Scientist: The surface to be covered is a mostly helical patch of aromatic and charged side chains, with a few strand residues alongside, on a helix-turn-helix protein from Pseudomonadota. The design is an 88-residue minibinder.

Target: MVDFRDLATVKQVAVEAPFITEAKLRWWIFHAETNGLKPALIKIGGRVYIDRAEFNKWLEGQRMAPKALNDAA

Starting binder: MSENERILARIEELGEGTGPLGNRISDAADWLREKKSNLTSEQIRPIKAMVREGRRIAAKERSERVKRKNLEMLRLLLELVNRQEAAQ

Computed backbone of the complex, before any changes:
Amino acid sequence: MVDFRDLATVKQVAVEAPFITEAKLRWWIFHAETNGLKPALIKIGGRVYIDRAEFNKWLEGQRMAPKALNDAA
Amino acid sequence: MSENERILARIEELGEGTGPLGNRISDAADWLREKKSNLTSEQIRPIKAMVREGRRIAAKERSERVKRKNLEMLRLLLELVNRQEAAQ
């Protein structure tokens, strides 16, 4: 279920997450079919929005090794 | 308004209701708009590959309106990439 308060524009996410640029984030969006980001993307009226909660889940999946506290399943 | 900006605006205008292919073209165009550095071969190659595959996909599109839009968006995207490549 989507919480509308979690939706952000690409620019908003780039401001909130200073480790990335808008250009880098749009490159990831272009490759979303292969990098696993697609579930965090919502298209409305031709504009791409990011679900912050799903984006954070995607970031957690990018760990180079699993955390000891992560659910193994 | 620069010619690159006109191309980008035209892609955006065409991109409503143009399906998964139109979405991919728009995503590439959006990335090109925001890029601050020169294009590398590793960046150009997948966009040009998508244009070639996109032409094949668009040729099979049942809706003539969607087909025409997708083909024009692909032409514009390729023009944009070529213009940026030539400028660097």

Colleague: The structures and binding outcomes are all computational estimates, and none has been measured.

Scientist: The first trial is E16R, in a binder loop. What happens?

Colleague: It is expected to reduce affinity. Neither version can be placed reliably on the target, so contacts cannot say why. The start remains the running best.

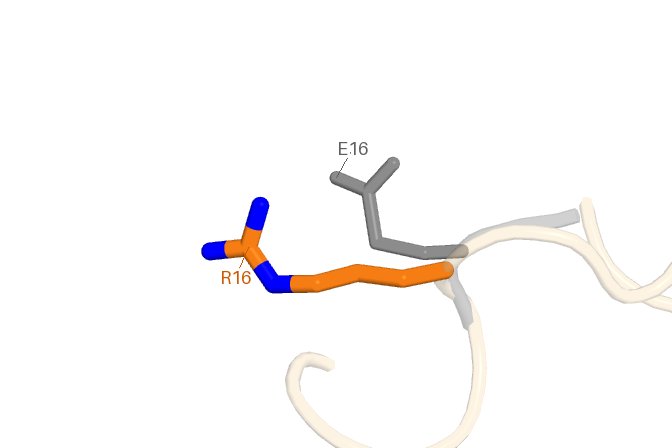
E16R, with the old binder overlaid on the new pose, old side chain gray and new orange; target residues, blue elsewhere, are too distant to draw. Each close-up shows one of several predicted models, with close polar atoms joined by dashes; some don't hold up in repeat predictions, and the text doesn't count them.

Scientist: What about E16Y together with D27Q, in helix 2?

Colleague: Predicted affinity drops here too. There is still no dependable binding arrangement, and the two effects cannot be separated. Neither substitution is kept.

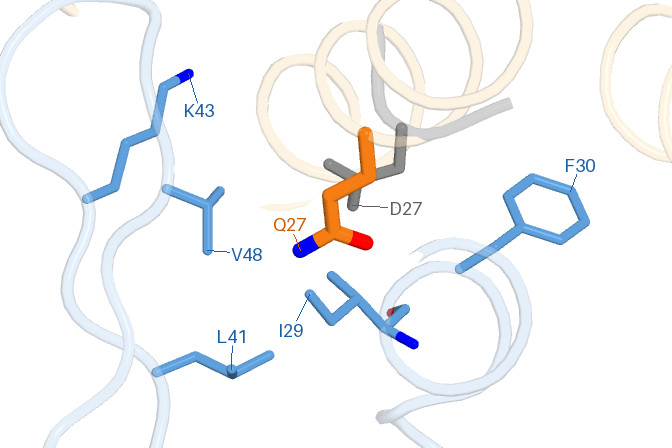
D27Q near target Ile29, Phe30, Leu41, Lys43 and Val48.

Scientist: And W31F in helix 2, with M50F in helix 3?

Colleague: That pair is expected to enhance affinity greatly, and it becomes the running best. The binder now takes a well-defined position, its Phe31 against target Ala23, Arg26 and Trp27, and its Phe50 against target Phe30. Phenyl rings plausibly suit this aromatic patch, though neither substitution can be credited alone.

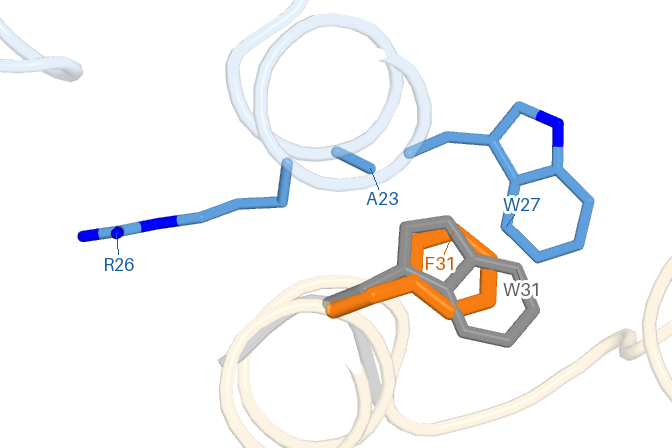
W31F beside target Ala23, Arg26 and Trp27.

Scientist: Building on that, what does E42R do in helix 3?

Colleague: Expected affinity is essentially unchanged, so Glu42 stays. Either side chain only grazes target Trp27, which suggests that charge matters little at this edge.

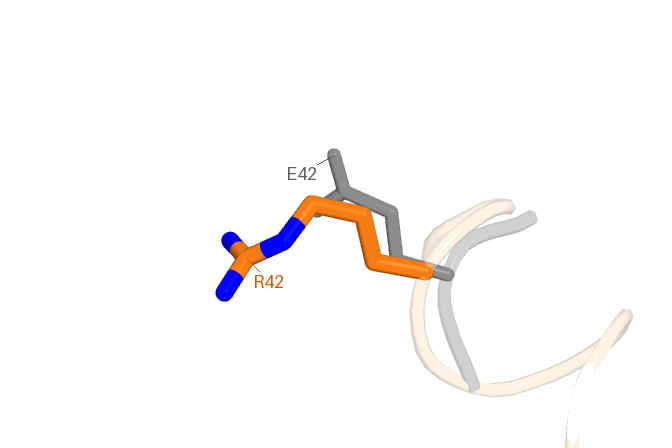
E42R, with no target residue near enough to draw.

Scientist: How does F31S fare alongside E42I?

Colleague: A large reduction in affinity is expected, and the binder's placement becomes uncertain. Serine probably cannot replace the ring that lies against target Ala23, Arg26 and Trp27, although Ile42 may contribute. Both are set aside.

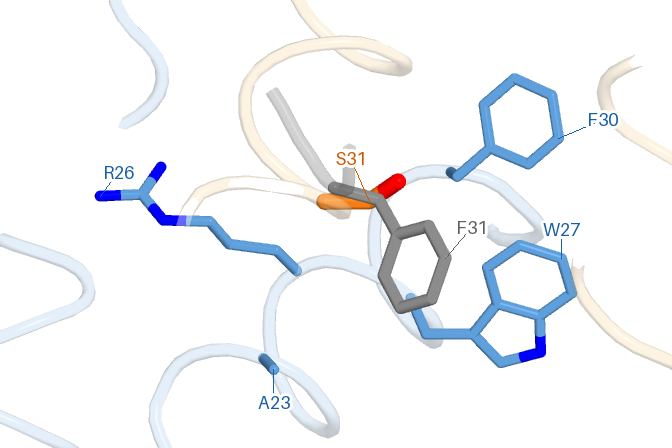
F31S with target Ala23, Arg26, Trp27 and Phe30.

Scientist: What of E34Y, in helix 2?

Colleague: It is expected to reduce affinity and is not kept. Binder Glu34 touches target Glu22, Ala23 and Arg26, bringing two negative charges close. Tyrosine removes that repulsion but loses the Ala23 contact, perhaps because its ring fits poorly.

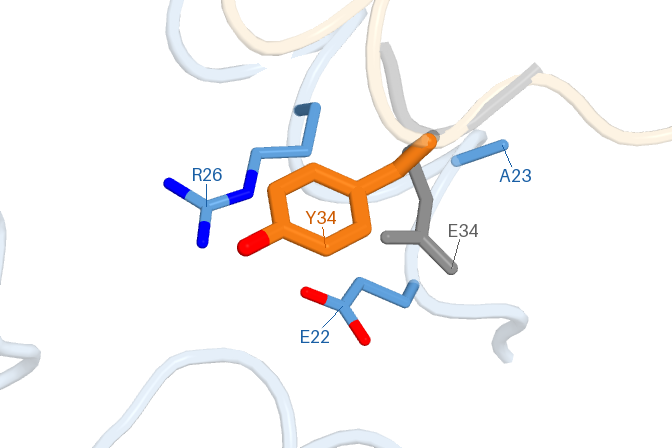
E34Y beside target Glu22, Ala23 and Arg26.

Scientist: And E34D, at the same position?

Colleague: Predicted affinity falls sharply, so Glu34 remains. Aspartate forms a salt bridge to target Arg26, but its charge stays near target Glu22 while its packing against Glu22 and Ala23 disappears. The new ion pair apparently cannot make up for that.

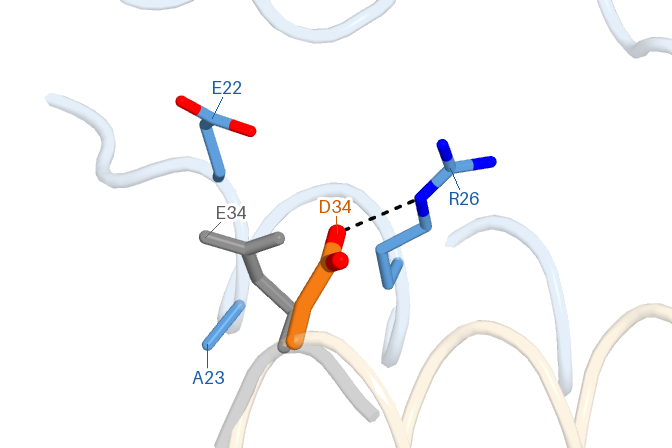
E34D beside target Glu22, Ala23 and Arg26.

Scientist: Suppose F31M and E34I come together?

Colleague: They are expected to reduce affinity greatly, and neither is carried forward. No reliable complex emerges. Flexible methionine may be a poor stand-in for the flat ring against target Trp27, but this trial cannot judge either substitution separately.

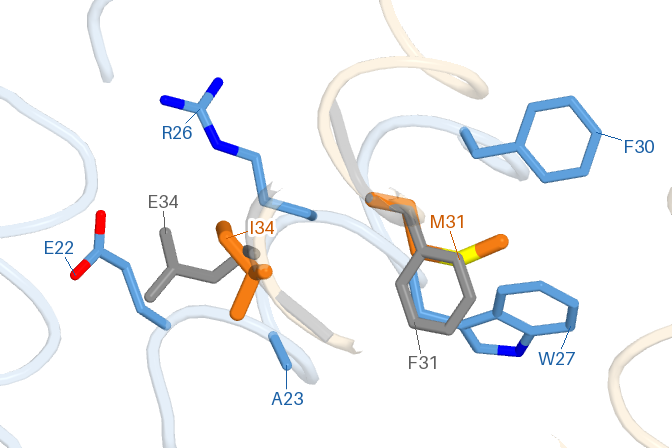
F31M and E34I overlaid on the earlier pose, with target Glu22, Ala23, Arg26, Trp27 and Phe30.

Scientist: What follows from D30K, in helix 2?

Colleague: A steep loss of predicted affinity, so Asp30 is retained. It lies against target Arg26 and forms a salt bridge with it. Lysine would put positive against positive, which may be why the binder no longer finds a clear position.

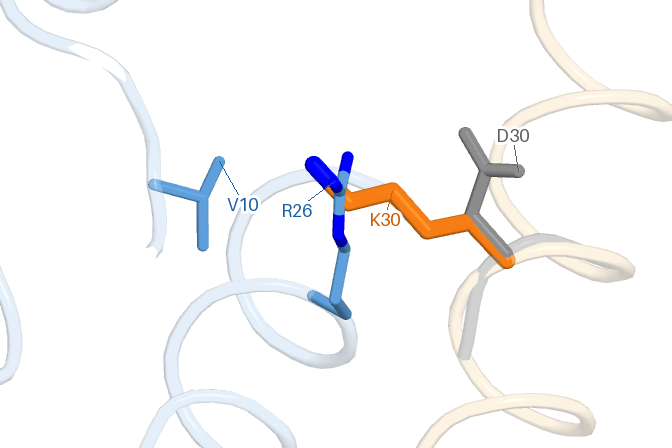
D30K overlaid on the earlier pose, with target Val10 and Arg26.

Scientist: How about F50W, in helix 3?

Colleague: This is expected to reduce affinity substantially, and Phe50 stays. Tryptophan still meets target Phe30, but binder Pro46 loses contact with target Trp27, and binder Ile47 with Phe30. The larger ring may hold helix 3 away from the surface.

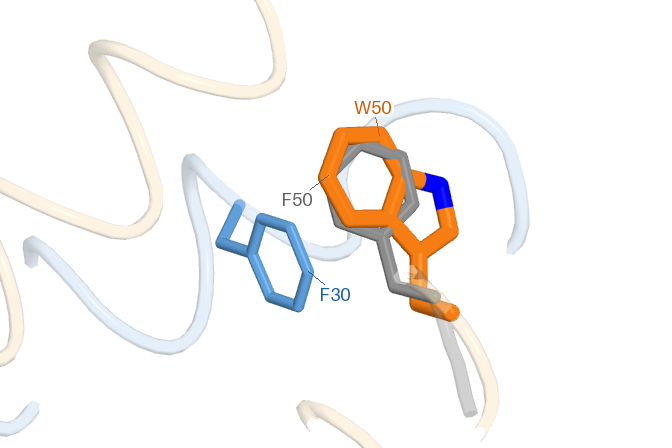
F50W next to target Phe30.

Scientist: And A28S, in helix 2?

Colleague: Expected affinity is much reduced, so alanine remains. Binder Ala28 rests against target Phe30, whereas the serine variant has no trustworthy placement. A hydroxyl is probably costly to bury against that ring.

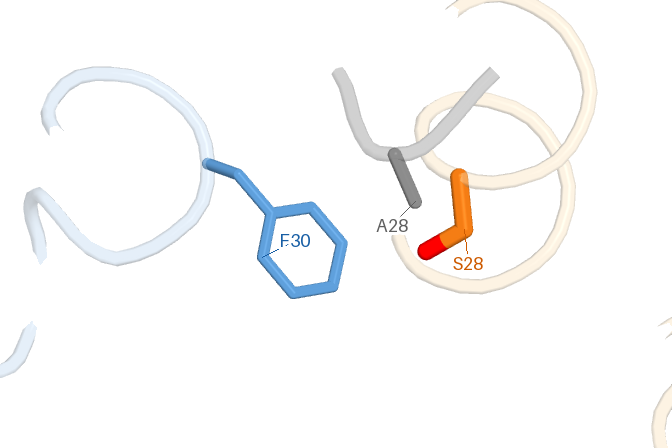
A28S next to target Phe30.

Scientist: What does E12L do, over in helix 1?

Colleague: It is expected to reduce affinity greatly and is dropped. Binder Glu12 only brushes target Arg47, yet with leucine the whole arrangement becomes uncertain. Lost charge attraction may contribute, but so faint a contact does not explain the size of the effect.

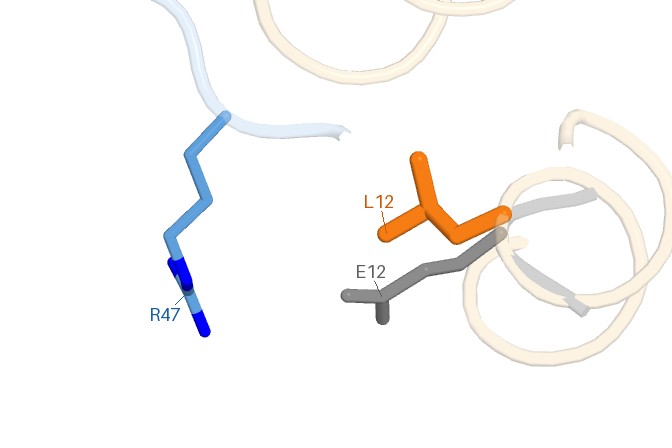
E12L overlaid on the earlier pose, with target Arg47.

Scientist: And N23R, in helix 2?

Colleague: Modelled affinity is far lower, so Asn23 stays. It touches target Lys43 and hydrogen-bonds to it, while the arginine variant cannot be positioned with confidence. A long, positive side chain probably sits badly beside that lysine.

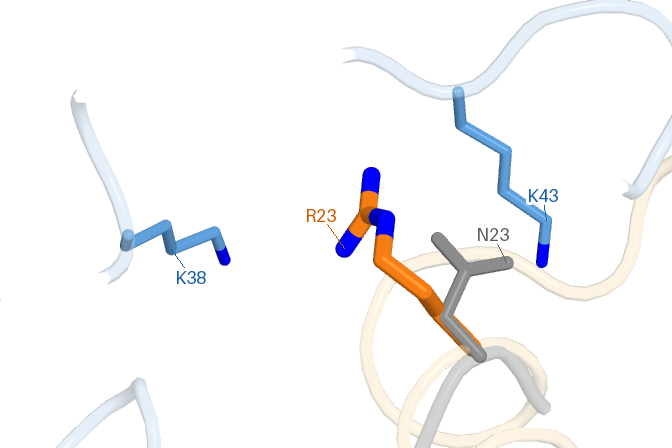
N23R near target Lys38 and Lys43.

Scientist: What happens with P46E, in helix 3?

Colleague: It is expected to enhance affinity, giving a new running best. Glu46 keeps proline's contact with target Trp27 and adds a hydrogen bond to target His31. Binder Lys35 also reaches target Ala23, while binder Ile47 leaves target Phe30. The new bond may explain the gain, and replacing proline may steady the helix.

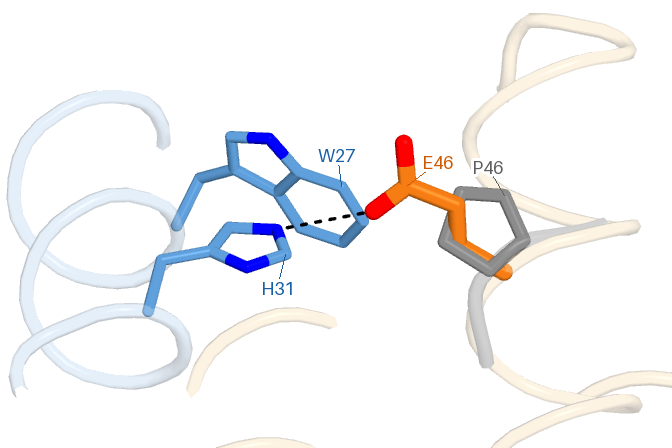
P46E beside target Trp27 and His31.

Scientist: On that background, what about E12Q with A28M?

Colleague: Reduced affinity is expected, and neither is adopted. In the running best, Glu12 forms a salt bridge with target Arg47, whereas glutamine makes no lasting contact. Met28 keeps target Phe30 and adds Trp27. Binder Arg24 and Glu46 gain packing against target Phe30 and His31 respectively, but binder Asp27 loses target Ile29. The missing bridge or crowding by methionine could outweigh the additions.

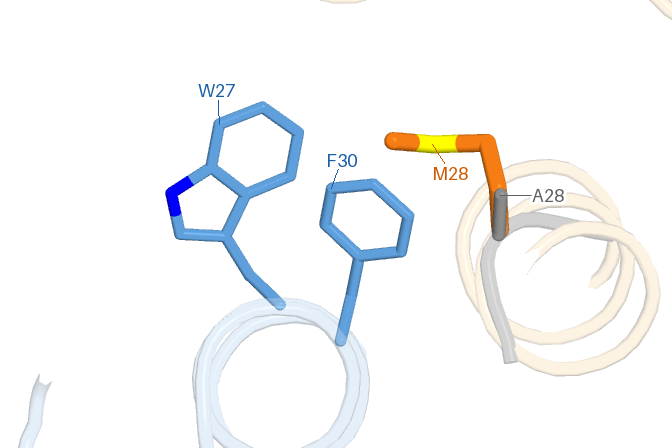
A28M beside target Trp27 and Phe30.

Scientist: How does E34V turn out?

Colleague: Valine is expected to enhance affinity, and it joins the running best. It gives up target Arg26 but keeps contact with Glu22 and Ala23, without the charge repulsion. Since tyrosine also removes the charge, and both tyrosine and aspartate lose Ala23, the likely benefit is being neutral while still fitting against that alanine.

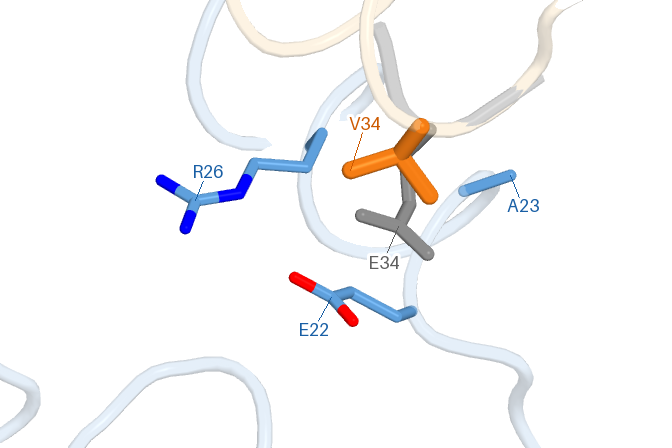
E34V beside target Glu22, Ala23 and Arg26.

Scientist: And D27L, in helix 2?

Colleague: Predicted affinity declines, so Asp27 is kept. Both side chains lie against target Ile29 and Phe30. Leucine would seem to suit those hydrophobic neighbors, and the contacts leave the result unexplained.

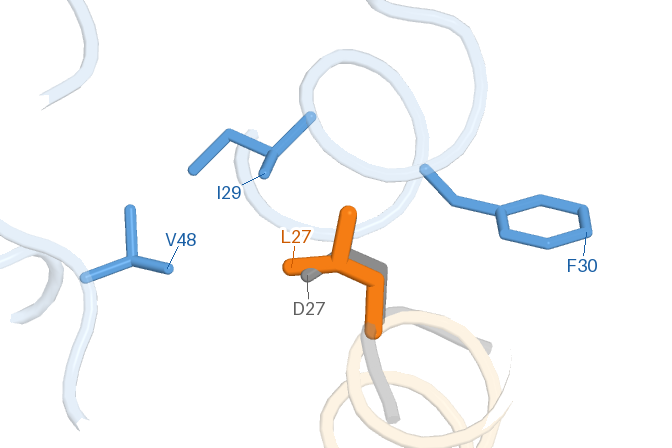
D27L near target Ile29, Phe30 and Val48.

Scientist: What does D30Y do?

Colleague: It is expected to reduce affinity and is not adopted. Tyrosine still touches target Arg26 but cannot form the salt bridge. A repulsion between binder Arg33 and Arg26 also disappears, apparently without compensating. Together with D30K, this suggests that the negative charge matters here.

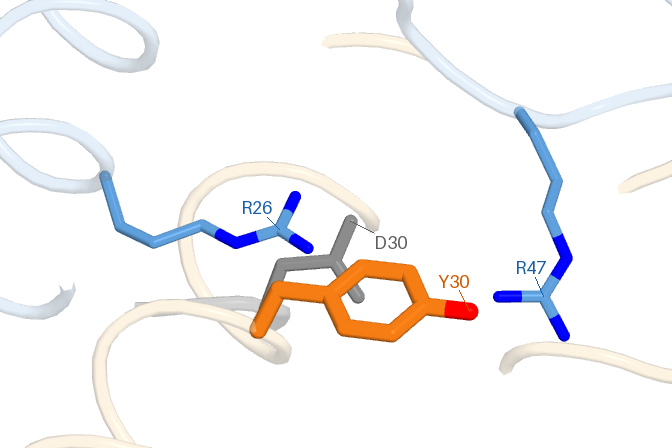
D30Y near target Arg26 and Arg47.

Scientist: Which design is best overall?

Colleague: The one carrying W31F, E34V, P46E and M50F. Its interface is confidently modelled, and its predicted affinity is far above that of the start.

Its sequence: MSENERILARIEELGEGTGPLGNRISDAADFLRVKKSNLTSEQIREIKAFVREGRRIAAKERSERVKRKNLEMLRLLLELVNRQEAAQ

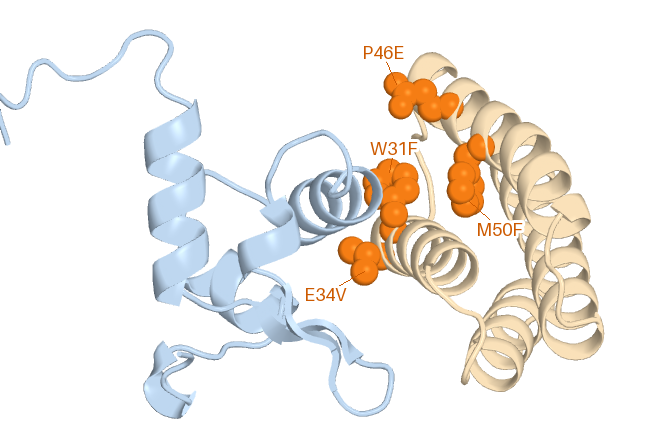
The final complex, target pale blue and binder pale orange, with side chains that differ from the start as orange spheres.

Scientist: So what does this target want from a binder?

Colleague: The predictions favor closely fitted nonpolar side chains on helices 2 and 3: phenylalanine at 31 against target Ala23, Arg26 and Trp27, phenylalanine at 50 and alanine at 28 against target Phe30, and a compact, neutral valine at 34 beside target Glu22 and Ala23. Around these they favor matched polar partners, with binder Asp30 facing target Arg26, Asn23 facing Lys43, Glu46 facing His31 and, less consistently, Glu12 facing Arg47.

They disfavor positive charge at binder positions 23 and 30, tryptophan at 50, serine at 28, an acid or tyrosine at 34, and leucine at 12 or 27. Added contacts alone do not ensure higher predicted affinity, since size and charge apparently have to suit the neighbors too.